# Design review: a minibinder for an ABM domain-containing protein

This site, on an ABM domain-containing protein from Ustilaginaceae, posed a problem of mixed chemistry. An exposed strand edge offered backbone hydrogen bonds, while the surface beside it was hydrophobic and rimmed with charged residues. A binder had to pair with the strand and cover that surface without stranding polar groups away from water. All structures and outcomes here were predicted by computer, and none was tested experimentally.

Target sequence: MINLVYTLGIQAKRAAEADKIIEMLKRVAARANSDEEPDCHGYIPGRSRDDPNTTIVFEQYDNKGSDVATQKHRAGEDFQALMAQAKGLTTSIDMKFFDHV

Starting binder, 81 residues: EEEEEEEEEGVAFTIHIDDNGNVSVRFRFPDDFEELKKAFEKFKKKAEKLAKEYPDKLEQFIVAYEFVLDMYEAAKKEAEK

In the starting design, the binder's third strand paired Val23, Val25 and Phe27 with target Phe97, Met95 and Ile93. Its second helix set Phe67 against target Leu8, Phe79, Met83, Ile93 and Met95, while binder Glu66 and Asp70 formed salt bridges with target Arg74. Every mutation below was made in the binder, on the best design so far.

## Arg28→Gln, Glu59→Gln and Gln60→Leu

This candidate scored below the starting design. Gln28 still lay against target Ser92, Leu60 still met target Phe97, and Gln59 hydrogen-bonded to the backbone of target Asn63. However, binder Val23 lost its backbone bond to Phe97, suggesting that the end of the strand pairing had loosened.

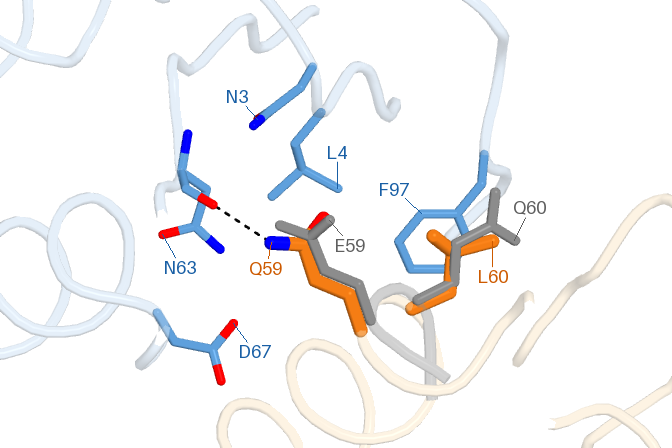
Glu59→Gln and Gln60→Leu near target Asn63 and Phe97, with old side chains gray, new ones orange and target residues blue. Each close-up shows one of several predicted models, with close polar atoms joined by dashes; the text counts only contacts that most of the models share.

## Asp31→Phe and Gln60→Asn

Predicted affinity fell sharply. Asp31 had grazed target Lys87, whereas Phe31 found no lasting partner, probably leaving a hydrophobic ring exposed. The shorter Asn60 still reached target Phe97, but binder Val23 again lost its backbone bond there.

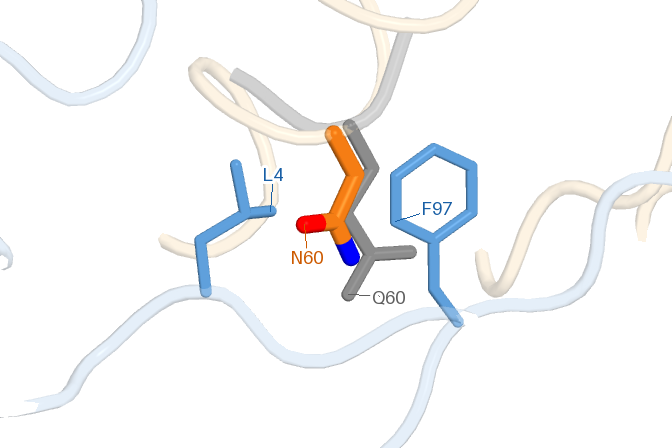
Gln60→Asn beside target Leu4 and Phe97.

## Glu66→His and Ala74→Ser

The prediction was essentially unchanged, and the starting design was retained. His66 gave up the salt bridge to target Arg74 but replaced a like-charge approach to target Asp67 with a hydrogen bond, plausibly an even trade. Ser74 made weaker contact with target Met83 than alanine had.

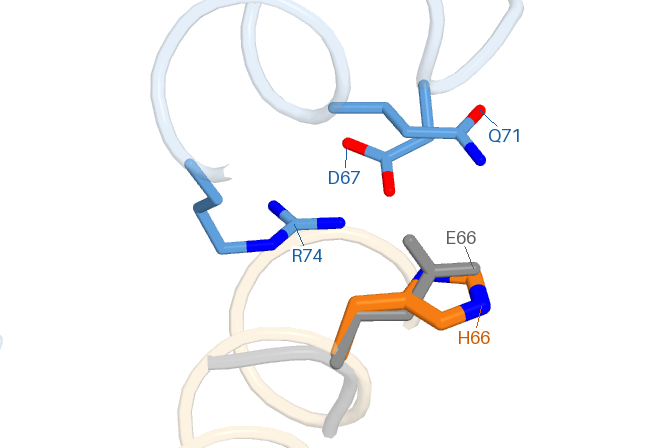
Glu66→His among target Asp67, Gln71 and Arg74.

## Arg26→His, Arg28→Thr and Glu59→Thr

This candidate came out ahead in the prediction and became the best design so far. His26 bonded to the backbone of target Ile93, where arginine had rested on Asp94. Thr28 and Thr59 largely withdrew from target Ser92 and Asn63, respectively.

Binder Phe29 gained a backbone bond to target Thr91, and binder Asp31 a salt bridge to target Lys13. Smaller side chains may have let the strand settle and pair further along, although no single mutation could be credited.

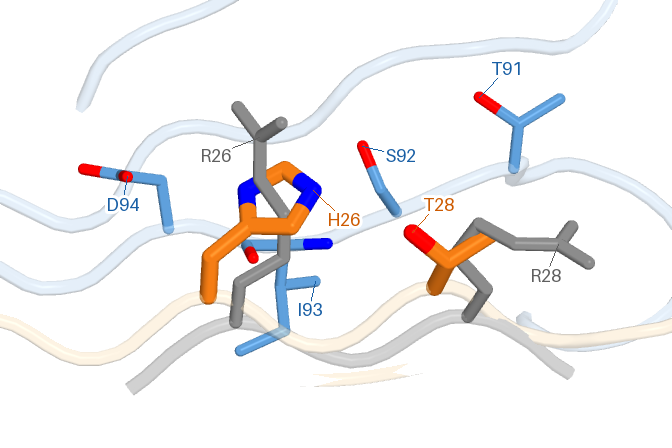
Arg26→His and Arg28→Thr along target Thr91, Ser92, Ile93 and Asp94.

## Phe27→Ala, Glu66→Ile and Phe67→Trp

Predicted affinity was lower than for the best design so far. Ala27 kept its backbone bond to target Ile93 but lost the side-chain packing, and Ile66 could not form a salt bridge with target Arg74. Trp67, despite its larger ring, no longer packed against target Phe79 or Met83. The recently gained bonds to target Thr91 and Lys13 also disappeared.

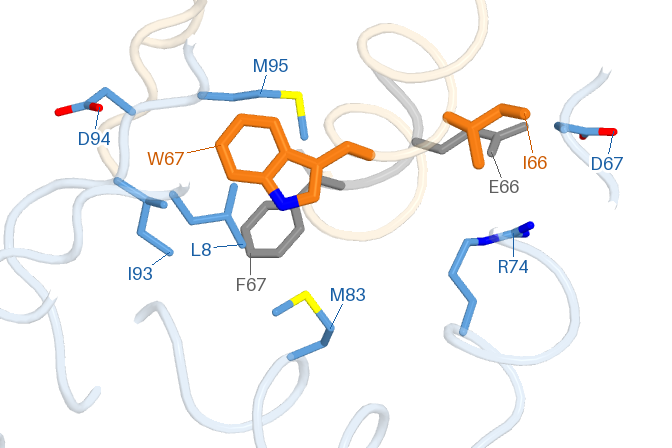
Phe67→Trp and Glu66→Ile near target Leu8, Arg74, Met83 and Met95.

## Val25→Leu and Thr59→Val

The candidate scored far below the best design so far. Leu25 added packing against target Met95, while Val59 remained peripheral. Further along, the binder lost its bonds to target Thr91 and Lys13, so the longer leucine may have displaced the strand.

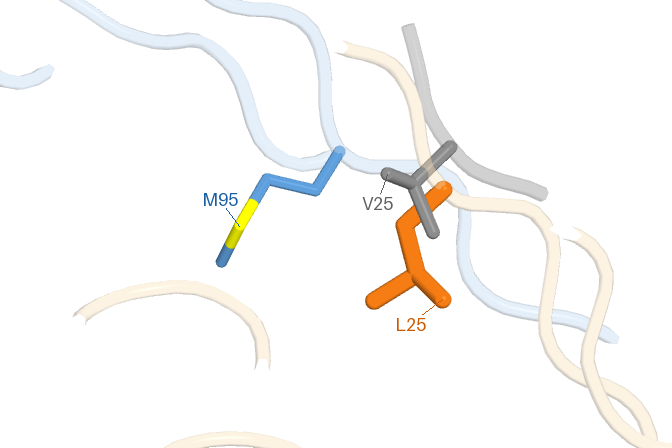
Val25→Leu beside target Met95.

## Asp31→Glu, Val63→Asn and Ala64→Lys

Predicted affinity dropped steeply, and the binder could not be placed with confidence. Asp31 had paired with target Lys13, Val63 had covered target Leu4, Tyr6 and Phe97, and Ala64 had sat near Met95. Putting an amide and a charge against that hydrophobic patch was a plausible cause, but there were no reliable new contacts to confirm it.

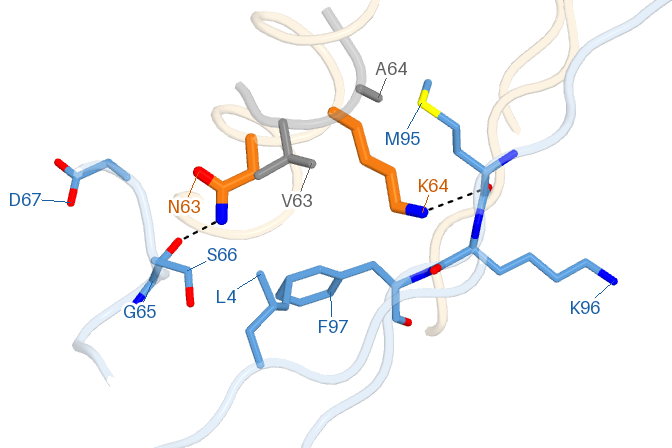
Val63→Asn and Ala64→Lys near target Leu4, Met95 and Phe97.

## Phe29→Met and Ile62→Thr

Predicted affinity rose, and both mutations were carried forward. Met29 kept the backbone bond to target Thr91 and lay against Lys87 and Thr91, where phenylalanine had met Ser92 and Ile93. Its flexible chain may have suited the turn better than a rigid ring.

Thr62 eased away from target Asp67, replacing a hydrophobic group beside that charge with a small polar one. Binder Asp70 also gained a hydrogen bond to target Gln80. Either mutation, or both, could have supplied the benefit.

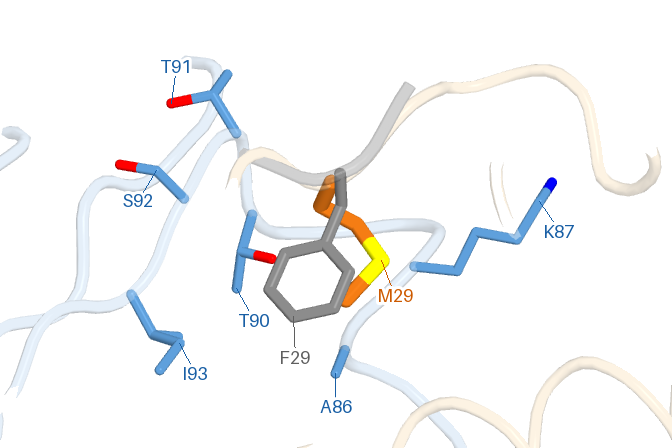
Phe29→Met near target Lys87, Thr91, Ser92 and Ile93.

## Ser24→His and Phe67→Tyr

This pair came out behind in the prediction. His24 gained contact with target Lys96, and Tyr67 hydrogen-bonded to target Tyr6 and Glu59. The ring no longer packed against target Met83 or Ile93, however, and binder Phe27 also lost its packing on Ile93. The new bonds may not have repaid that loss.

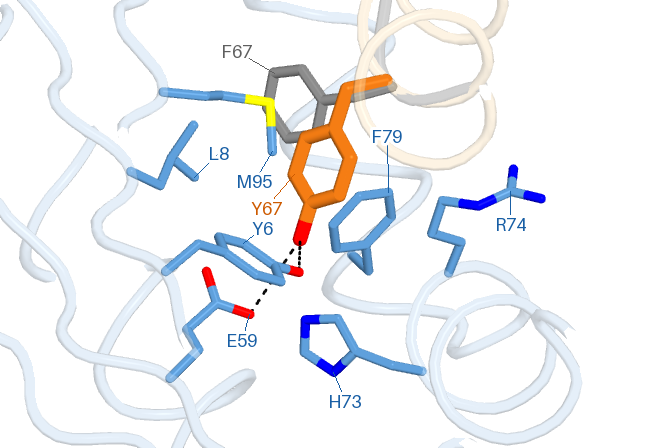
Phe67→Tyr among target Tyr6, Leu8, Glu59, Phe79 and Met95.

## Glu8→Asp, Val25→Leu and Phe61→Leu

The candidate scored below the best design so far. Binder positions 8 and 61 had no steady target contact before or after. Leu25 reached target Ile93 and Met95, but binder Val63 lost target Leu4. Crowding was possible, as was a change within the binder from removing Phe61.

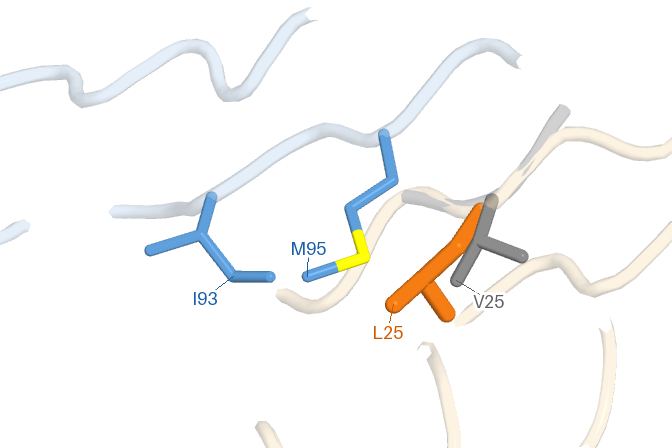
Val25→Leu against target Ile93 and Met95.

## Phe33→Leu, Leu36→Arg and Ala75→Asn

Predicted affinity fell. Leu33 lost the phenylalanine's faint contact with target Lys87, and Arg36 brought a positive charge close to that lysine. Asn75 swapped packing on Lys87 for bonds to the backbone of target Met83 and Lys87. Repulsion may have disturbed the nearby binder loop, which lost its bonds to target Thr91 and Lys13.

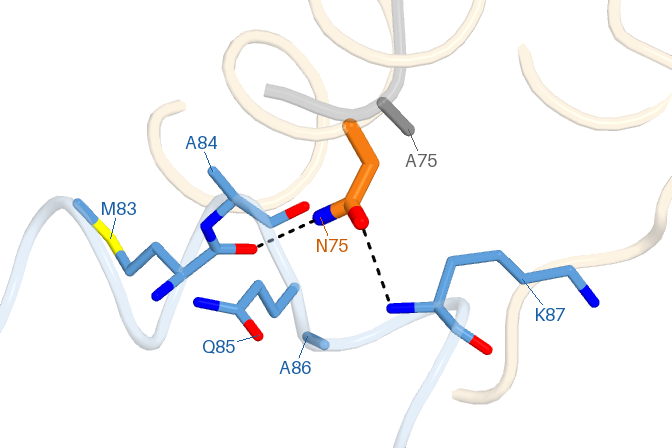
Ala75→Asn near target Met83, Ala86 and Lys87.

## Val23→Tyr, Phe27→Val and Ala64→Val

This candidate finished far behind in the prediction. Tyr23 and Val64 both touched target Phe97, but the backbone bond from binder position 23 was lost. Val27 kept its backbone bond to target Ile93 without packing against it. Together, the mutations probably crowded one end of the interface and underfilled the other.

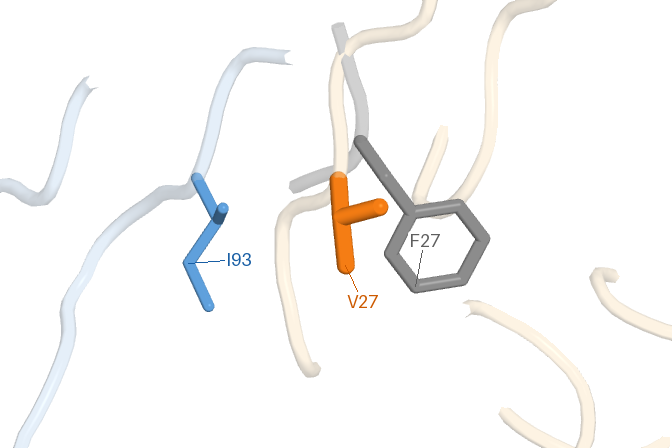
Phe27→Val beside target Ile93.

## Val25→Leu and Ala75→Val

Predicted affinity was much lower. Leu25 again added contact with target Met95, and Val75 met target Lys87 as alanine had. Binder Asp70 lost target Gln80 and Met83, suggesting that the added bulk had shifted the binder's helix.

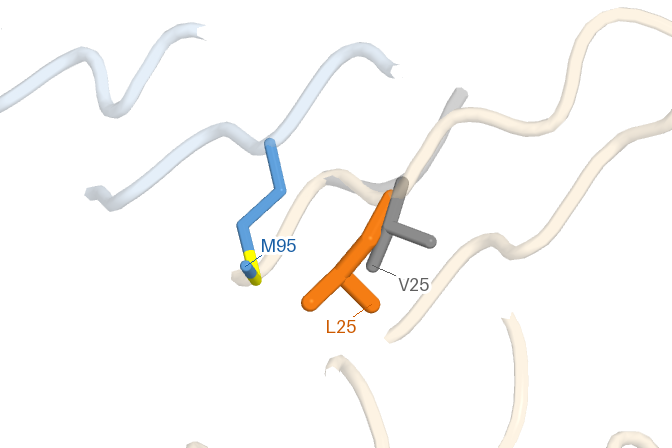
Val25→Leu next to target Met95.

## Val25→Leu and Glu78→Leu

The candidate scored below the best design so far. Leu78 only brushed target Ala84, from a position that had lacked a steady partner. Leu25 packed against target Met95, and binder Asp70 again lost its bond to target Gln80.

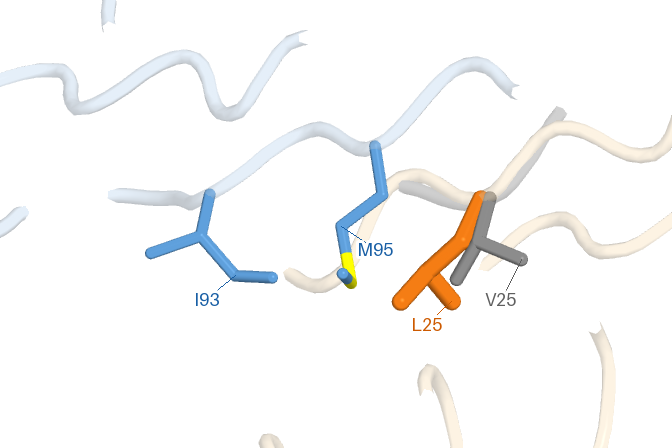
Val25→Leu near target Ile93 and Met95.

## Val25→Leu and Lys38→Glu

Predicted affinity fell with this pair. Binder position 38 had no stable target contact with either charge. Leu25 gained target Met95 packing, while binder Val63 lost target Leu4 and binder Asp70 lost target Gln80, consistent with leucine nudging the helix aside.

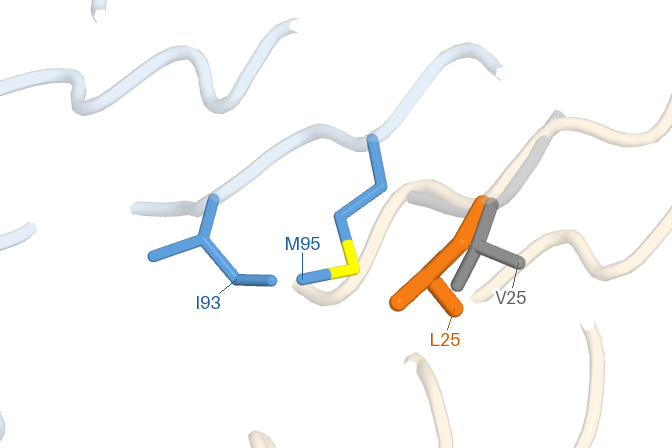
Val25→Leu alongside target Ile93 and Met95.

## Lys38→Glu and Lys44→Glu

This candidate scored level with the best design so far and was not adopted. Neither position, both on the binder's first helix, engaged the target before or after. Since Glu38 was tolerated here, Leu25 was the likelier cause of the preceding loss.

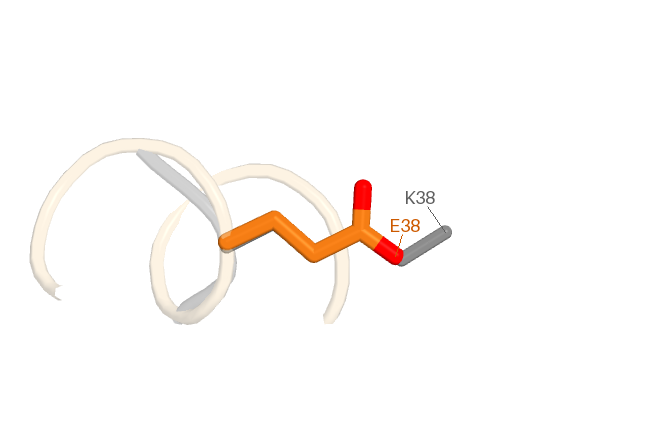
Lys38→Glu, with no target residue close enough to be drawn.

## Thr28→Ile and Leu36→Ile

Predicted affinity fell a long way. Ile28 skimmed target Thr91 and Ser92 as threonine had, and Ile36 made firmer contact with target Lys87. Binder Asp70 lost target Gln80 and Met83, and binder Met71 lost target Ala86, but the contacts did not explain so large a drop.

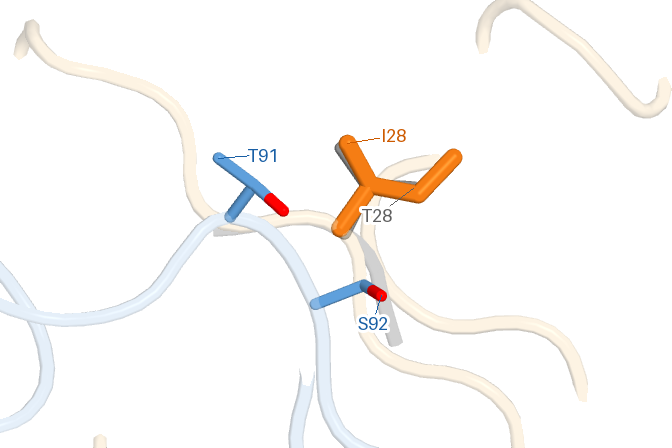
Thr28→Ile beside target Thr91 and Ser92.

## Asp31→Glu and Phe67→Arg

Predicted affinity held about steady, so the best design so far stayed in place. Glu31 kept the backbone bond to target Lys87 but lost the Lys13 salt bridge. Arg67 gave up target Leu8 and Ile93 while still packing against Phe79, Met83 and Met95. It also bonded to target Tyr6 and formed a salt bridge with target Glu59, which probably offset the cost of burying its charge.

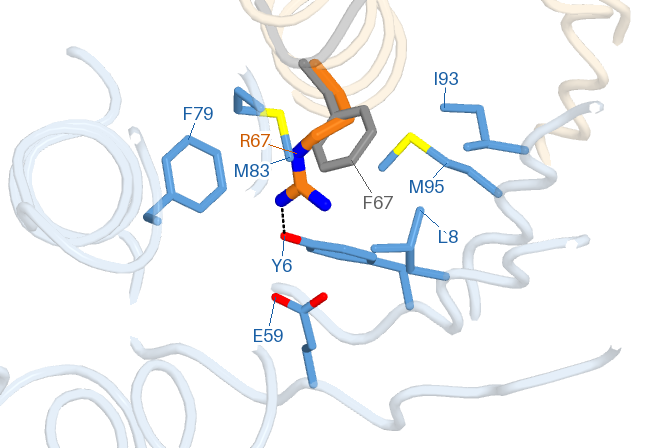
Phe67→Arg among target Tyr6, Glu59, Phe79, Met83 and Met95.

## Phe27→Met, Val68→Ala and Met71→Val

The candidate came out behind in the prediction. Met27 preserved both backbone pairing and packing with target Ile93. Ala68 lost valine's light touch on that residue, and Val71 fell short of target Ala86 and Ile93, which methionine had covered. The smaller side chains probably left this hydrophobic area underpacked.

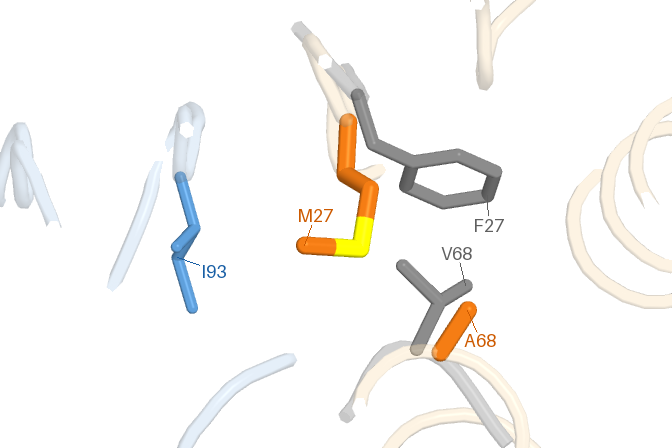
Phe27→Met and Val68→Ala near target Ile93.

## The overall best design

The best design carried Arg26→His, Arg28→Thr, Phe29→Met, Glu59→Thr and Ile62→Thr. It scored above the starting design, and its interface was predicted with confidence.

Final sequence: EEEEEEEEEGVAFTIHIDDNGNVSVHFTMPDDFEELKKAFEKFKKKAEKLAKEYPDKLTQFTVAYEFVLDMYEAAKKEAEK

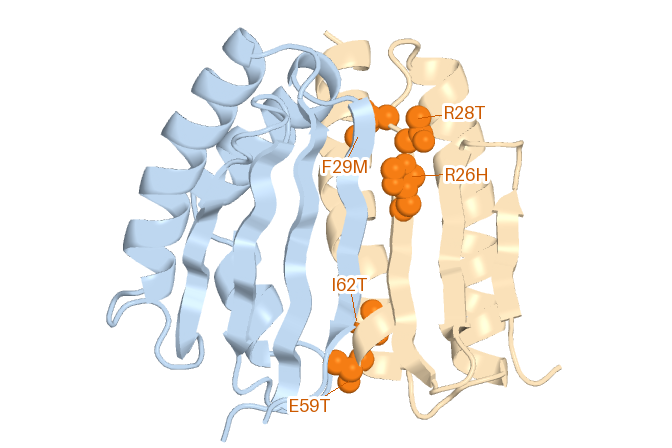
The final complex, with the target pale blue, the binder pale orange and side chains that differ from the start as orange spheres.

## What this target wants from a binder

The predictions favored continuous backbone pairing from binder positions 23, 25, 27 and 29 to target Phe97, Met95, Ile93 and Thr91. The preferred side chains were compact valines at 23 and 25, phenylalanine at 27 and flexible methionine at 29. Histidine at 26 and threonines at 28, 59 and 62 accompanied the gains, though none was tested alone.

On the binder's helix, they favored hydrophobic cover from Val63 over target Leu4, Tyr6 and Phe97, Phe67 at the centre, and Met71 over target Ala86 and Ile93. Arginine at 67 appeared a workable alternative when paired with target Glu59, whereas tyrosine and tryptophan occurred only in lower-scoring candidates. At the rim, binder Asp70 and Glu66 complemented target Arg74, and binder Asp31 paired with target Lys13, although the interactions from 66 and 31 seemed replaceable.

The predictions argued most consistently against leucine at binder position 25, which added contact yet scored lower in every combination. With less certainty, they disfavored small residues at 27 and 71, polar or charged ones at 63 and 64, extra bulk at 23 and 75, and positive charge beside target Lys87.